# Contact Chemistry of a Nanobody on a Beta/Gamma Crystallin Domain

## Surface and starting binder

The surface covered by the binder is a mixed patch of strands and loops, with an apolar centre and a polar rim. It belongs to the Streptomyces killer toxin-like beta/gamma crystallin domain-containing protein from Catellatospora coxensis. The binder is a nanobody, a single antibody domain that makes contact mainly through three loops, CDR1 to CDR3. All structures and binding effects described here were computed; none was measured in a laboratory.

Target sequence: MGRRTSWYRSLRMTGVALAAAAVAATVVPAPAHATYVVHCETKASQIHATAGSWCFAGTGSIPVNIPQTSLVLAGDRNLLVEFSDGSSVKVNAWAIRSVCVQIFNSCVPRNTVRITRS

Starting binder sequence: QVQLAETGGGLVQPGGARTLSCAASESILSFISVGWYRQAPGKPRELVAEIRFDGVLVYGDSLKGRFTISRDNAANTVNLQMNNLAPEDTALYYCNAMILRSKEYYTYWGQGTQVTVSS

Predicted starting complex, target first:
């Protein structure tokens, strides 16, 4: 008796196994970053480059493209600054870090590609 | 209140040299940075050179190695030596300083000194 129908129907009733509703968790996370560019304020994080200064507020991580970065001011938050060469520096709140690498007789600035305020 | 006073501007012939001096009302060693910016008419202000609290020197891209910044601790000045001047160096030159005080960053500017390179 190939009564796989009953077994089959039980399996079909557990067709839930089909996970046809295999709905990936679609919870939209909070924005990946809430750090944003601002007018330079006395408490903001600052990235100083040859072409000018960039200032940031909020918390979280933001991708940037700031060539020739030479000075980092953390401001009112801890700052992680990531460079295009894969290196990074952590700068505690209100700390200041020169990120210009002295090579031979010159300062070689670095390209900032991400900052994270926390 | 920090005060910055620039001296050394004036008229100069092409190929000439000038030294600008910035005197500060506080010890120049207390600043995060002290440096020079310039602005020609109709152009944005640009970095010329700065010296940092840790002795690092930074120069603007357009200088072609003709300018040197230095600190004179005895005179409490930051000096800009400009060599081989050309008409494109004509600008108002500003001293700029930044300090961290009471968990705030303060930026100060001098009144500027004019450098004019006659063509």
């Amino acid at each position: 008796m190939g009564r796989r129908t009953s077994w089959y129907r039980s399996l079909r009733m557990t067709g839930v196994a089909l996970a046809a509703a295999a709905v990936a968790a679609t919870v939209v996370p909070a924005p990946a970053h809430a750090t944003y560019v601002v007018h330079c304020e006395t408490k903001a994080s600052q990235i100083h480059a040859t072409a000018g200064s960039w200032c940031f507020a909020g918390t979280g991580s933001i991708p940037v493209n700031i060539p020739q970065t030479s000075l980092v001011l953390a401001g009112d938050r801890n700052l992680l600054v990531e460079f295009s060469d894969g290196s990074s520096v952590k700068v505690n709140a209100w700390a200041i870090r020169s990120v210009c690498v002295q090579i031979f007789n010159s300062c070689v600035p670095r390209n900032t590609v991400r900052i994270t305020r926390s | 209140q920090v005060q910055l006073a620039e001296t050394g501007g004036g008229l100069v012939q092409p190929g000439g040299a000038r030294t600008l001096s910035c005197a500060a009302s506080e010890s120049i060693l207390s600043f995060i940075s002290v440096g020079w910016y310039r602005q020609a008419p109709g152009k944005p202000r640009e970095l010329v050179a700065e010296i940092r609290f840790d002795g690092v020197l930074v120069y603007g891209d357009s200088l072609k190695g003709r300018f040197t910044i230095s600190r004179d601790n005895a005179a409490n000045t930051v000096n800009l030596q400009m060599n081989n001047l050309a008409p494109e160096d004509t600008a108002l030159y500003y001293c700029n300083a930044m300090i961290l005080r009471s968990k705030e960053y303060y930026t100060y500017w001098g009144q500027g000194t004019q450098v004019t390179v006659s063509s």

Residues are numbered sequentially along each chain. On the target, L71, L73, W94 and I96 formed the apolar centre, while T42, K43, H48, S70 and C107 lay around it. In the starting model, binder residue Y105 (CDR3) reached L73, G75 and W94, and its backbone paired with that of T42. Binder L100 and K103 also lay against W94, I32 (CDR1) and F53 (CDR2) met I96, and R52 (CDR2) hydrogen-bonded to S70. Each design below was compared with the baseline, meaning the best design up to that point.

## 1. M98N, L100M, Y105N

All three changes fell in CDR3. In the baseline, M98 lay against target H48, L100 against W94, and Y105 against L73, G75 and W94, with an added side-chain hydrogen bond to the backbone of G75. Together, the changes were predicted to render the binder less potent at binding the target, so the baseline stayed as it was. The model gave no reliable placement for the new side chains. A likely factor is that asparagine, short and polar, could not replace the tyrosine ring on this largely apolar surface, though the three effects were not separated.

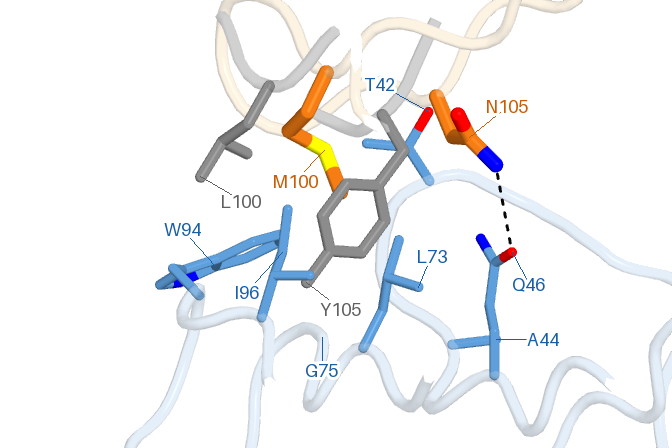
Y105N and L100M near target residues L73, G75 and W94, with the old side chains in gray, the new ones in orange and the target's residues in blue. In every panel, a dashed line is a polar contact in that particular model; the description keeps to bonds found in a majority of the models.

## 2. F53Y, V58T, Y59P

These changes were all in CDR2. F53 rested on target I96, whereas V58 and Y59 made only marginal contact with S70 and T50. Probably, by the model's estimate, the combination left the binder binding the target less tightly, and the baseline was retained. No dependable new contacts were available to explain the loss. Proline restricts the backbone, so Y59P may have disturbed the loop, but F53Y and V58T could equally have contributed.

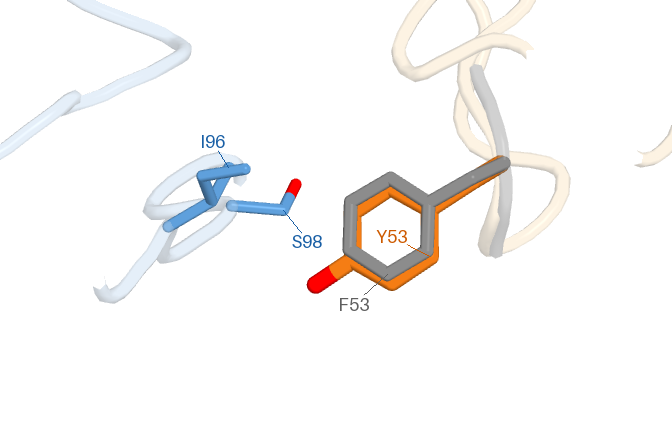
F53Y, laid onto the earlier design's pose, beside target residues I96 and S98.

## 3. I32W, V58G, Y105N

This design joined a CDR1 change, I32W, to V58G in CDR2 and Y105N in CDR3. I32 sat against target I96, V58 lightly met S70, and Y105 supplied the ring over L73, G75 and W94. Summed up in a word, the predicted effect was "worse", and the baseline was unchanged. Again the new interface could not be placed with confidence. The loss of the ring at position 105 is a plausible contributor, as asparagine offers far less apolar surface, but the bulk of tryptophan at position 32 was not tested separately.

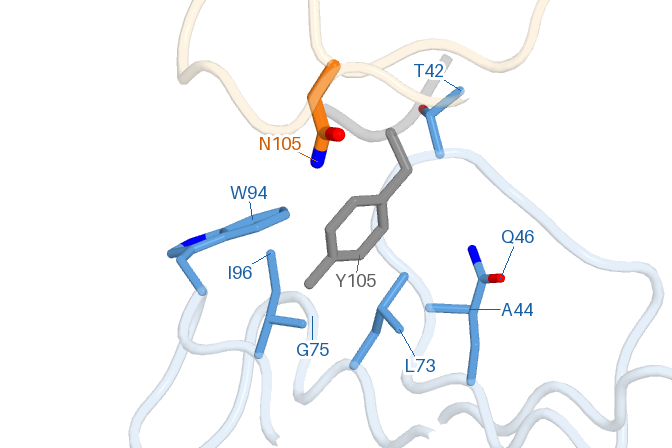
Y105N, laid onto the earlier design's pose, near target residues T42, L73, G75 and W94.

## 4. L57V, Y59V

Both residues lay at the edge of the CDR2 contact, L57 just reaching target C107 and Y59 just reaching T50. Predicted affinity class for L57V with Y59V: unaltered. The baseline was therefore kept. V57 formed a backbone-to-backbone hydrogen bond with C107, and V59 moved its slight contact to N105. Elsewhere, binder D61 lost its hydrogen bond to Q68. The gain and the loss may have offset each other.

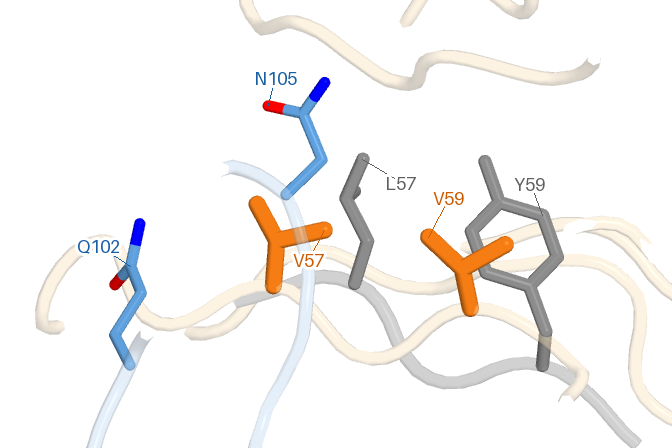
L57V and Y59V near target residues Q102 and N105.

## 5. L100Q, Y105F

Two CDR3 residues changed here. L100 lay against target W94. Y105 covered L73, G75 and W94, paired through its backbone with T42, and used its side chain to hydrogen-bond to the backbone of G75. The pair was predicted to render the binder far more potent at binding the target, and this design became the new baseline.

Q100 now made a side-chain hydrogen bond to the backbone of W94. F105 kept the pairing with T42 and the apolar contacts, adding I96, but gave up the bond to G75. Nearby, E104 reached W94 and Y106 reached T42. An amide suits exposed backbone polarity and a plain phenyl ring suits an apolar surface, which may explain the gain, although the two changes were not tested apart.

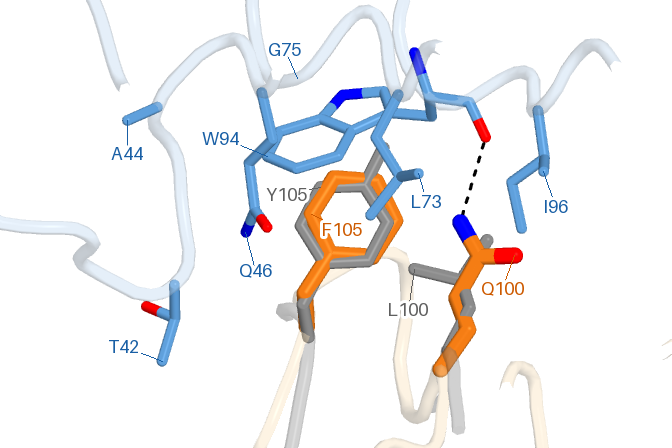
Y105F and L100Q near target residues L73, G75, W94 and I96.

## 6. S33T, S102G, E104A

S33 in CDR1 and S102 in CDR3 had no steady contact with the target. E104, in CDR3, hydrogen-bonded to T42 and lay against T42, K43 and W94. Probably, on the computed evidence, the three changes left the binder binding the target less tightly, and the baseline from design 5 was kept. T33 made a faint contact with L71, G102 made none, and A104 retained only T42. The missing acid, which had sat beside the positively charged K43, is a possible cause, but its share of the loss is unknown.

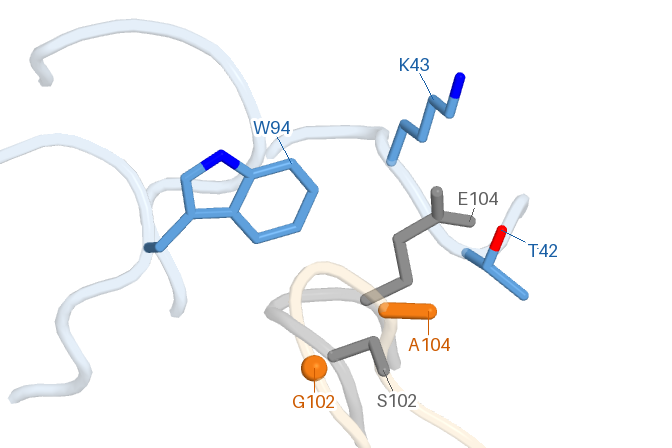
E104A and S102G near target residues T42, K43 and W94.

## 7. V34M, E104A

V34, in CDR1, did not touch the target, while E104 again supplied the contacts with T42, K43 and W94. In a word, the predicted result was "worse", and by a large margin; the baseline stood. The binder shifted on the surface, leaving A104 with only slight contact to T42 and W94. M34 still met nothing on the target. Its longer side chain may have disturbed packing within the binder, but the contacts alone do not account for so large a drop.

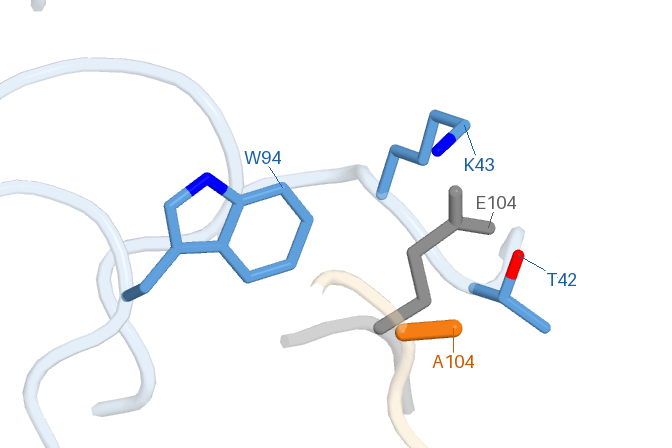
E104A near target residues T42, K43 and W94.

## 8. R52H, F105G, Y106L

R52, in CDR2, hydrogen-bonded to target S70 and lay along L71. In CDR3, F105 covered L73, G75, W94 and I96, and Y106 touched T42. Predicted affinity class for this combination: severely compromised. It was not carried forward.

The binder shifted. H52 kept contact with S70 and L71 and hydrogen-bonded to S98, but G105 retained only a hydrogen bond from its backbone to T42, and L106 lost contact altogether. Q100 lost its bond to W94, K103 its contact there, and E104 its bond to T42. New bonds from E50 to H48 and from the L57 backbone to C107 did not make up for this. Glycine has no side chain to cover the apolar centre, a probable part of the loss.

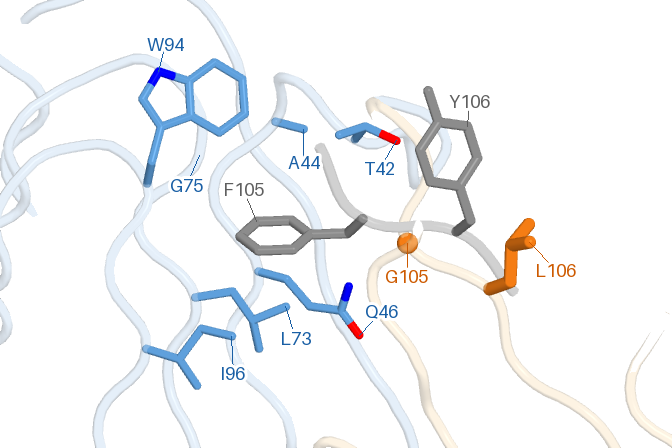
F105G and Y106L near target residues T42, L73, G75, W94 and I96.

## 9. R52H, F105R

The same histidine was paired here with arginine at position 105. The baseline residues were again R52, on S70 and L71, and F105, on the apolar centre. The pair was predicted to render the binder neither more nor less potent at binding the target, so the baseline did not change.

H52 repeated its contacts with S70, L71 and S98. The R105 side chain hydrogen-bonded to Q46 and to the backbone of E41 and A44, and it lay against T42, Q46 and L73, while its backbone still bonded to T42. E50 gained a bond to H48 and Q100 met I96, but M98 lost H48 and E104 lost T42. Arginine's long, polar side chain may have replaced lost ring contacts with new polar ones.

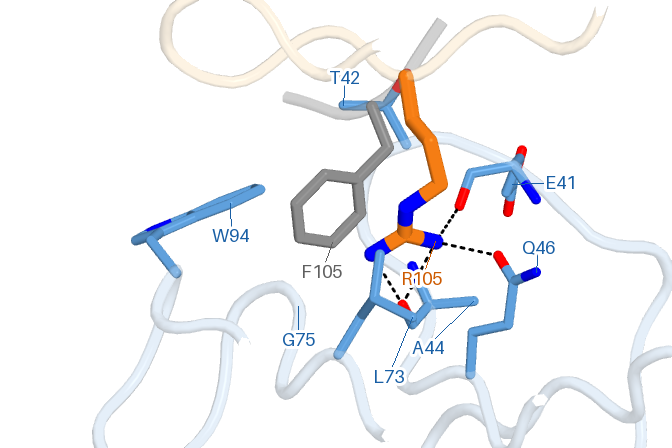
F105R near target residues E41, T42, A44, Q46 and L73.

## 10. I32E, R52Q, F53I

I32 and F53 both lay against target I96, and R52 bridged S70 and L71. Probably, according to the prediction, these changes left the binder binding the target far less tightly, and the baseline was retained. The new contacts could not be placed reliably. A charged glutamate is poorly suited to the apolar surroundings of I96, which may have contributed, but the design does not separate I32E from the two CDR2 changes.

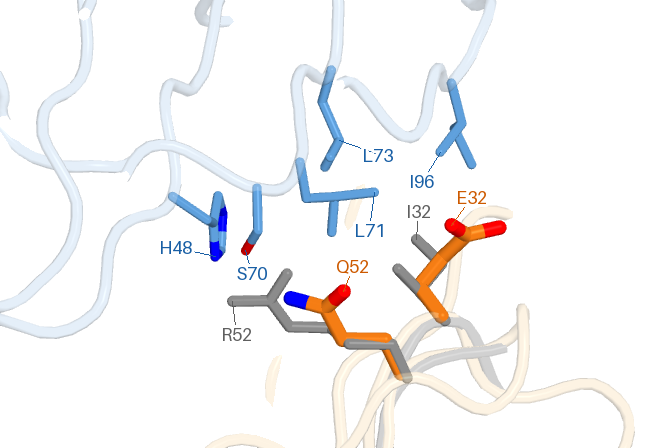
R52Q and I32E, laid onto the earlier design's pose, near target residues S70, L71, L73 and I96.

## 11. R52Q, Q100H

R52 held S70 and L71 from CDR2, and the Q100 side chain hydrogen-bonded to the backbone of W94 from CDR3. One word for the predicted outcome would be "worse", and the fall was large. The baseline was kept.

Q52 preserved both the hydrogen bond to S70 and the contact with L71. H100 lay against W94 and I96 but lost the bond to the W94 backbone, and E104 lost its bond to T42 and its contact with W94. New contacts appeared from E50 to H48, V56 to Q102 and the L57 backbone to C107. The missing polar contact at W94 may have mattered, though it hardly explains the full size of the effect.

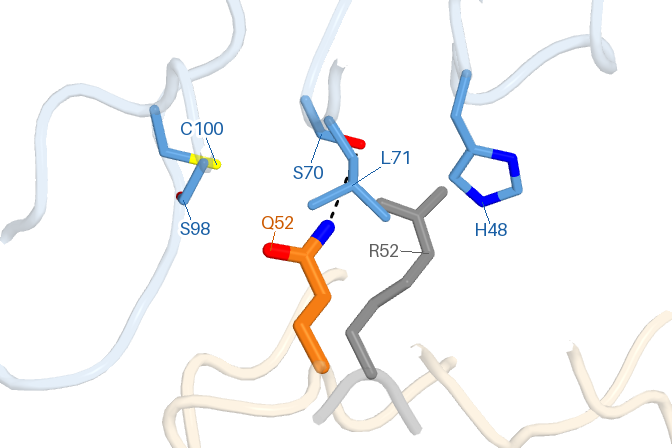
R52Q near target residues S70, L71, S98 and C100.

## 12. R52H, K103L

R52 again contacted S70 and L71, while K103, in CDR3, lay against W94. Predicted affinity class for R52H with K103L: unaltered. The baseline remained in place. H52 touched S70 and L71 and hydrogen-bonded to S98, and L103 kept the contact with W94. E50 gained a bond to H48 and V58 met S70, but M98 lost H48. The lysine's charge was apparently not essential here, since an apolar side chain could also rest on W94.

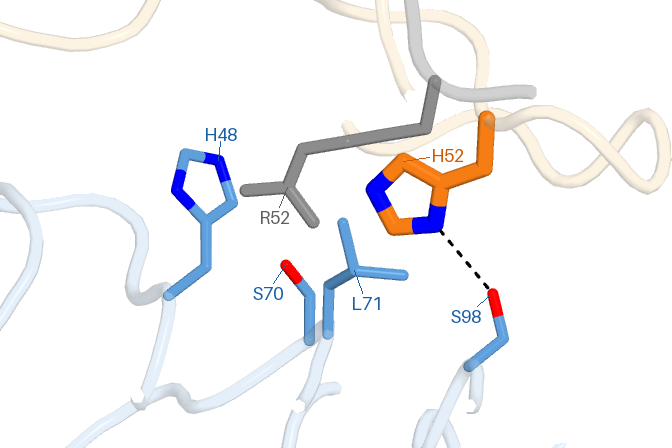
R52H near target residues H48, S70, L71 and S98.

## 13. I32F, Y106R

I32 rested on target I96 from CDR1, and Y106 touched T42 from CDR3. The two changes were predicted to render the binder far less potent at binding the target, and the baseline was unchanged. No trustworthy arrangement of the new side chains emerged. Phenylalanine is apolar like isoleucine but larger, so a poor fit is possible; Y106R may also have been responsible.

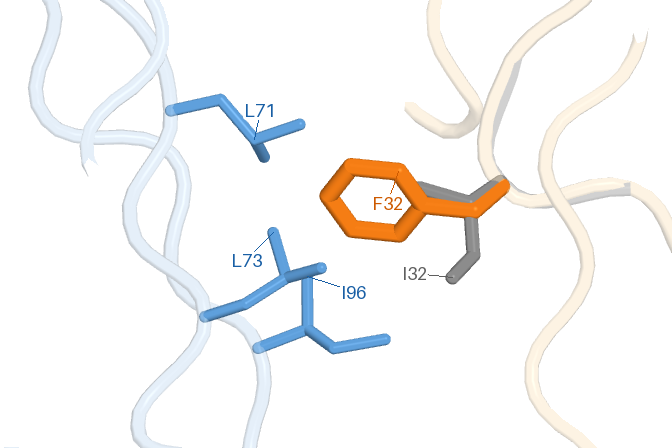
I32F, laid onto the earlier design's pose, near target residues L71, L73 and I96.

## 14. R52D, E104N

R52 hydrogen-bonded to S70 and lay on L71, while E104 bonded to T42 and sat beside K43 and W94. Probably, in the model's estimate, this pair left the binder binding the target far less tightly, and it was set aside. Its interface could not be resolved with confidence. R52D put a short, negatively charged side chain near apolar L71, a likely mismatch, but the contribution of E104N remains unknown.

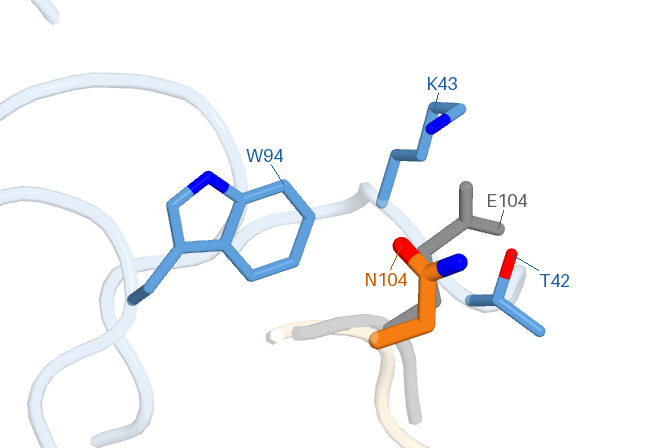
E104N near target residues T42, K43 and W94.

## 15. D54N, E104R, F105Y

D54, in CDR2, hydrogen-bonded to target S98. In CDR3, E104 bonded to T42 and touched K43 and W94, and F105 covered the apolar centre. In a word, the predicted effect was "worse", again by a wide margin, and the baseline was kept.

N54 kept only a light contact with S98. Y105 retained the ring contacts and regained the side-chain bond to the G75 backbone. R104 still lay against T42 and K43, but this placed two positive charges close together. Their repulsion is a reasonable explanation, though not an isolated one.

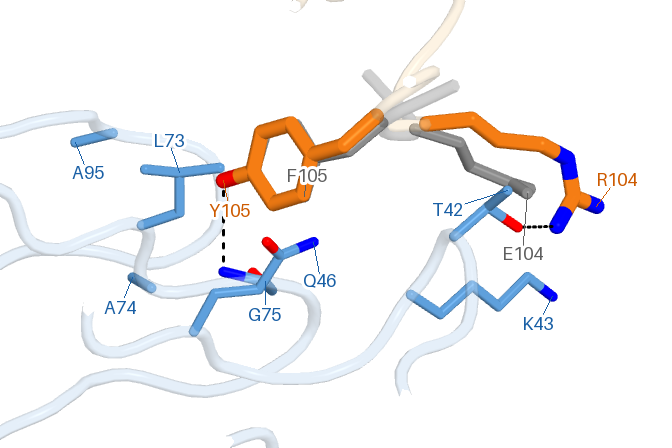
F105Y and E104R near target residues T42, K43, L73 and G75.

## 16. R52L, M98L, E104A

R52 bonded to S70 and lay on L71; M98 touched H48; E104 held T42, K43 and W94. Predicted affinity class for the three changes together: greatly improved. This design became the new baseline.

L52 made only light contact with S70, S98 and C100. L98 moved onto L73, and A104 kept T42 alone. Around them, E50 hydrogen-bonded to H48, F53 reached S98, and the G55 backbone bonded to N105. Leucine at position 98 suits apolar L73, which may have helped. E104A had been part of two weaker designs, so its effect appears to depend on its companions.

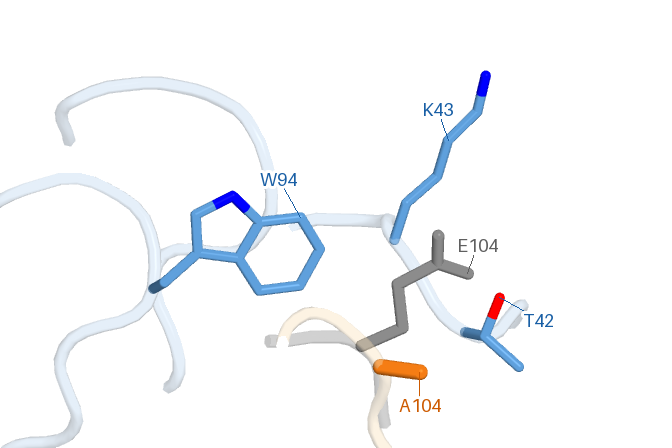
E104A near target residues T42, K43 and W94.

## 17. I32L, L57I, L98Y

In the new baseline, I32 lay against L71 and I96, the L57 backbone paired with N105 and C107, and L98 rested on L73. The combination was predicted to render the binder far less potent at binding the target, so design 16 remained the baseline.

The binder shifted. L32 made only slight contact with L71, L73 and I96, and I57 kept C107 but lost N105. Y98 bonded to Q46 and S53 and lay against Q46 and H48. L52 gained S70, V58 gained P109, and the K103 backbone paired with T42, but the E50, F53 and G55 contacts gained in design 16 disappeared. The larger, partly polar tyrosine may have favored the shift; the design cannot show which change caused it.

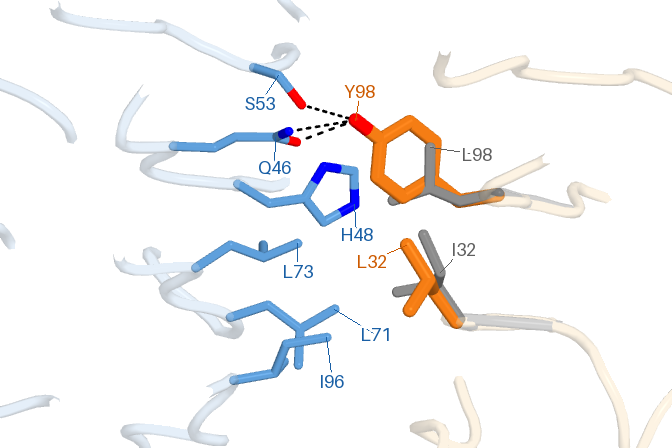
L98Y and I32L, with the old binder laid onto the new pose, near target residues Q46, H48, S53 and L73.

## 18. E50N, D54N

Both acids were in CDR2, E50 hydrogen-bonded to H48 and D54 to S98. Probably, the prediction indicated, their replacement left the binder binding the target more tightly, and the design became the new baseline. N50 had no steady contact with the target, and N54 only brushed S98 and Q102. Meanwhile I32 reached L73, F53 reached R97, and the L57 side chain met N105, although the G55 backbone bond to N105 was lost. Broader contact by neighboring residues may have outweighed the lost bonds, but the contacts do not settle the cause.

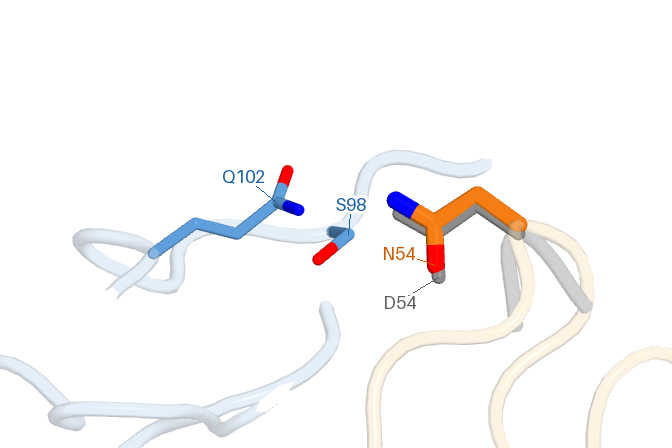
D54N near target residues S98 and Q102.

## Final design

Design 18 was the best overall, with predicted binding far stronger than that of the starting binder. It combined E50N, R52L, D54N, M98L, L100Q, E104A and Y105F.

Final binder sequence: QVQLAETGGGLVQPGGARTLSCAASESILSFISVGWYRQAPGKPRELVANILFNGVLVYGDSLKGRFTISRDNAANTVNLQMNNLAPEDTALYYCNALIQRSKAFYTYWGQGTQVTVSS

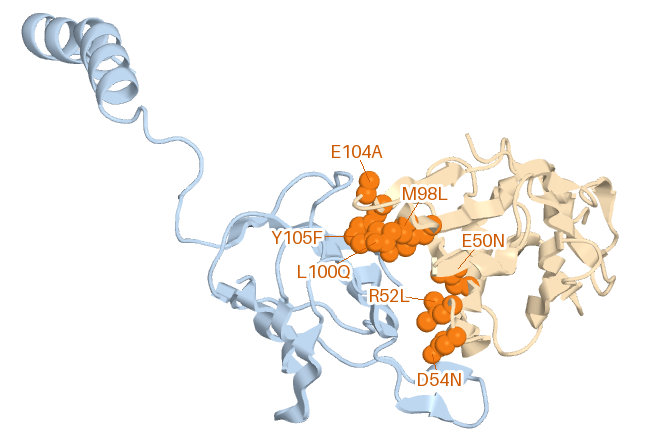
The whole final complex, with the target in pale blue, the binder in pale orange and the side chains that differ from the start as orange spheres.

## What this target wants from a binder

The predictions favor an apolar core anchored by F105, whose ring covers L73, G75, W94 and I96 while its backbone pairs with T42. Asparagine and glycine at this position appeared only in weaker designs. Arginine was tolerated once through a different set of contacts, and tyrosine served in the starting binder, so phenylalanine is favored but not strictly required. Q100 complements the core by bonding to the backbone of W94; methionine and histidine there occurred only in losing combinations.

Isoleucine is the safest choice at position 32, facing L71, L73 and I96. Tryptophan, glutamate, phenylalanine and leucine all accompanied losses, though never alone. Phenylalanine is likewise favored at position 53, and leucine at position 98, where it meets H48 and L73.

Position 52 is more permissive. Leucine belongs to the best design and histidine was neutral in two pairings, whereas aspartate and glutamine appeared only in weaker ones. Position 103 accepted lysine or leucine against W94. At positions 50 and 54, asparagine was favored when both acids were replaced together, even though their hydrogen bonds were lost.

Position 104 calls for caution: alanine failed in two combinations and succeeded in a third, while arginine brought an unfavorable charge near K43. Overall, the predictions favor keeping apolar side chains over the centre, placing polar groups where they can meet exposed backbone, and avoiding short polar or charged replacements in the core. Because most changes were made together, these preferences are best treated as guides rather than independent rules.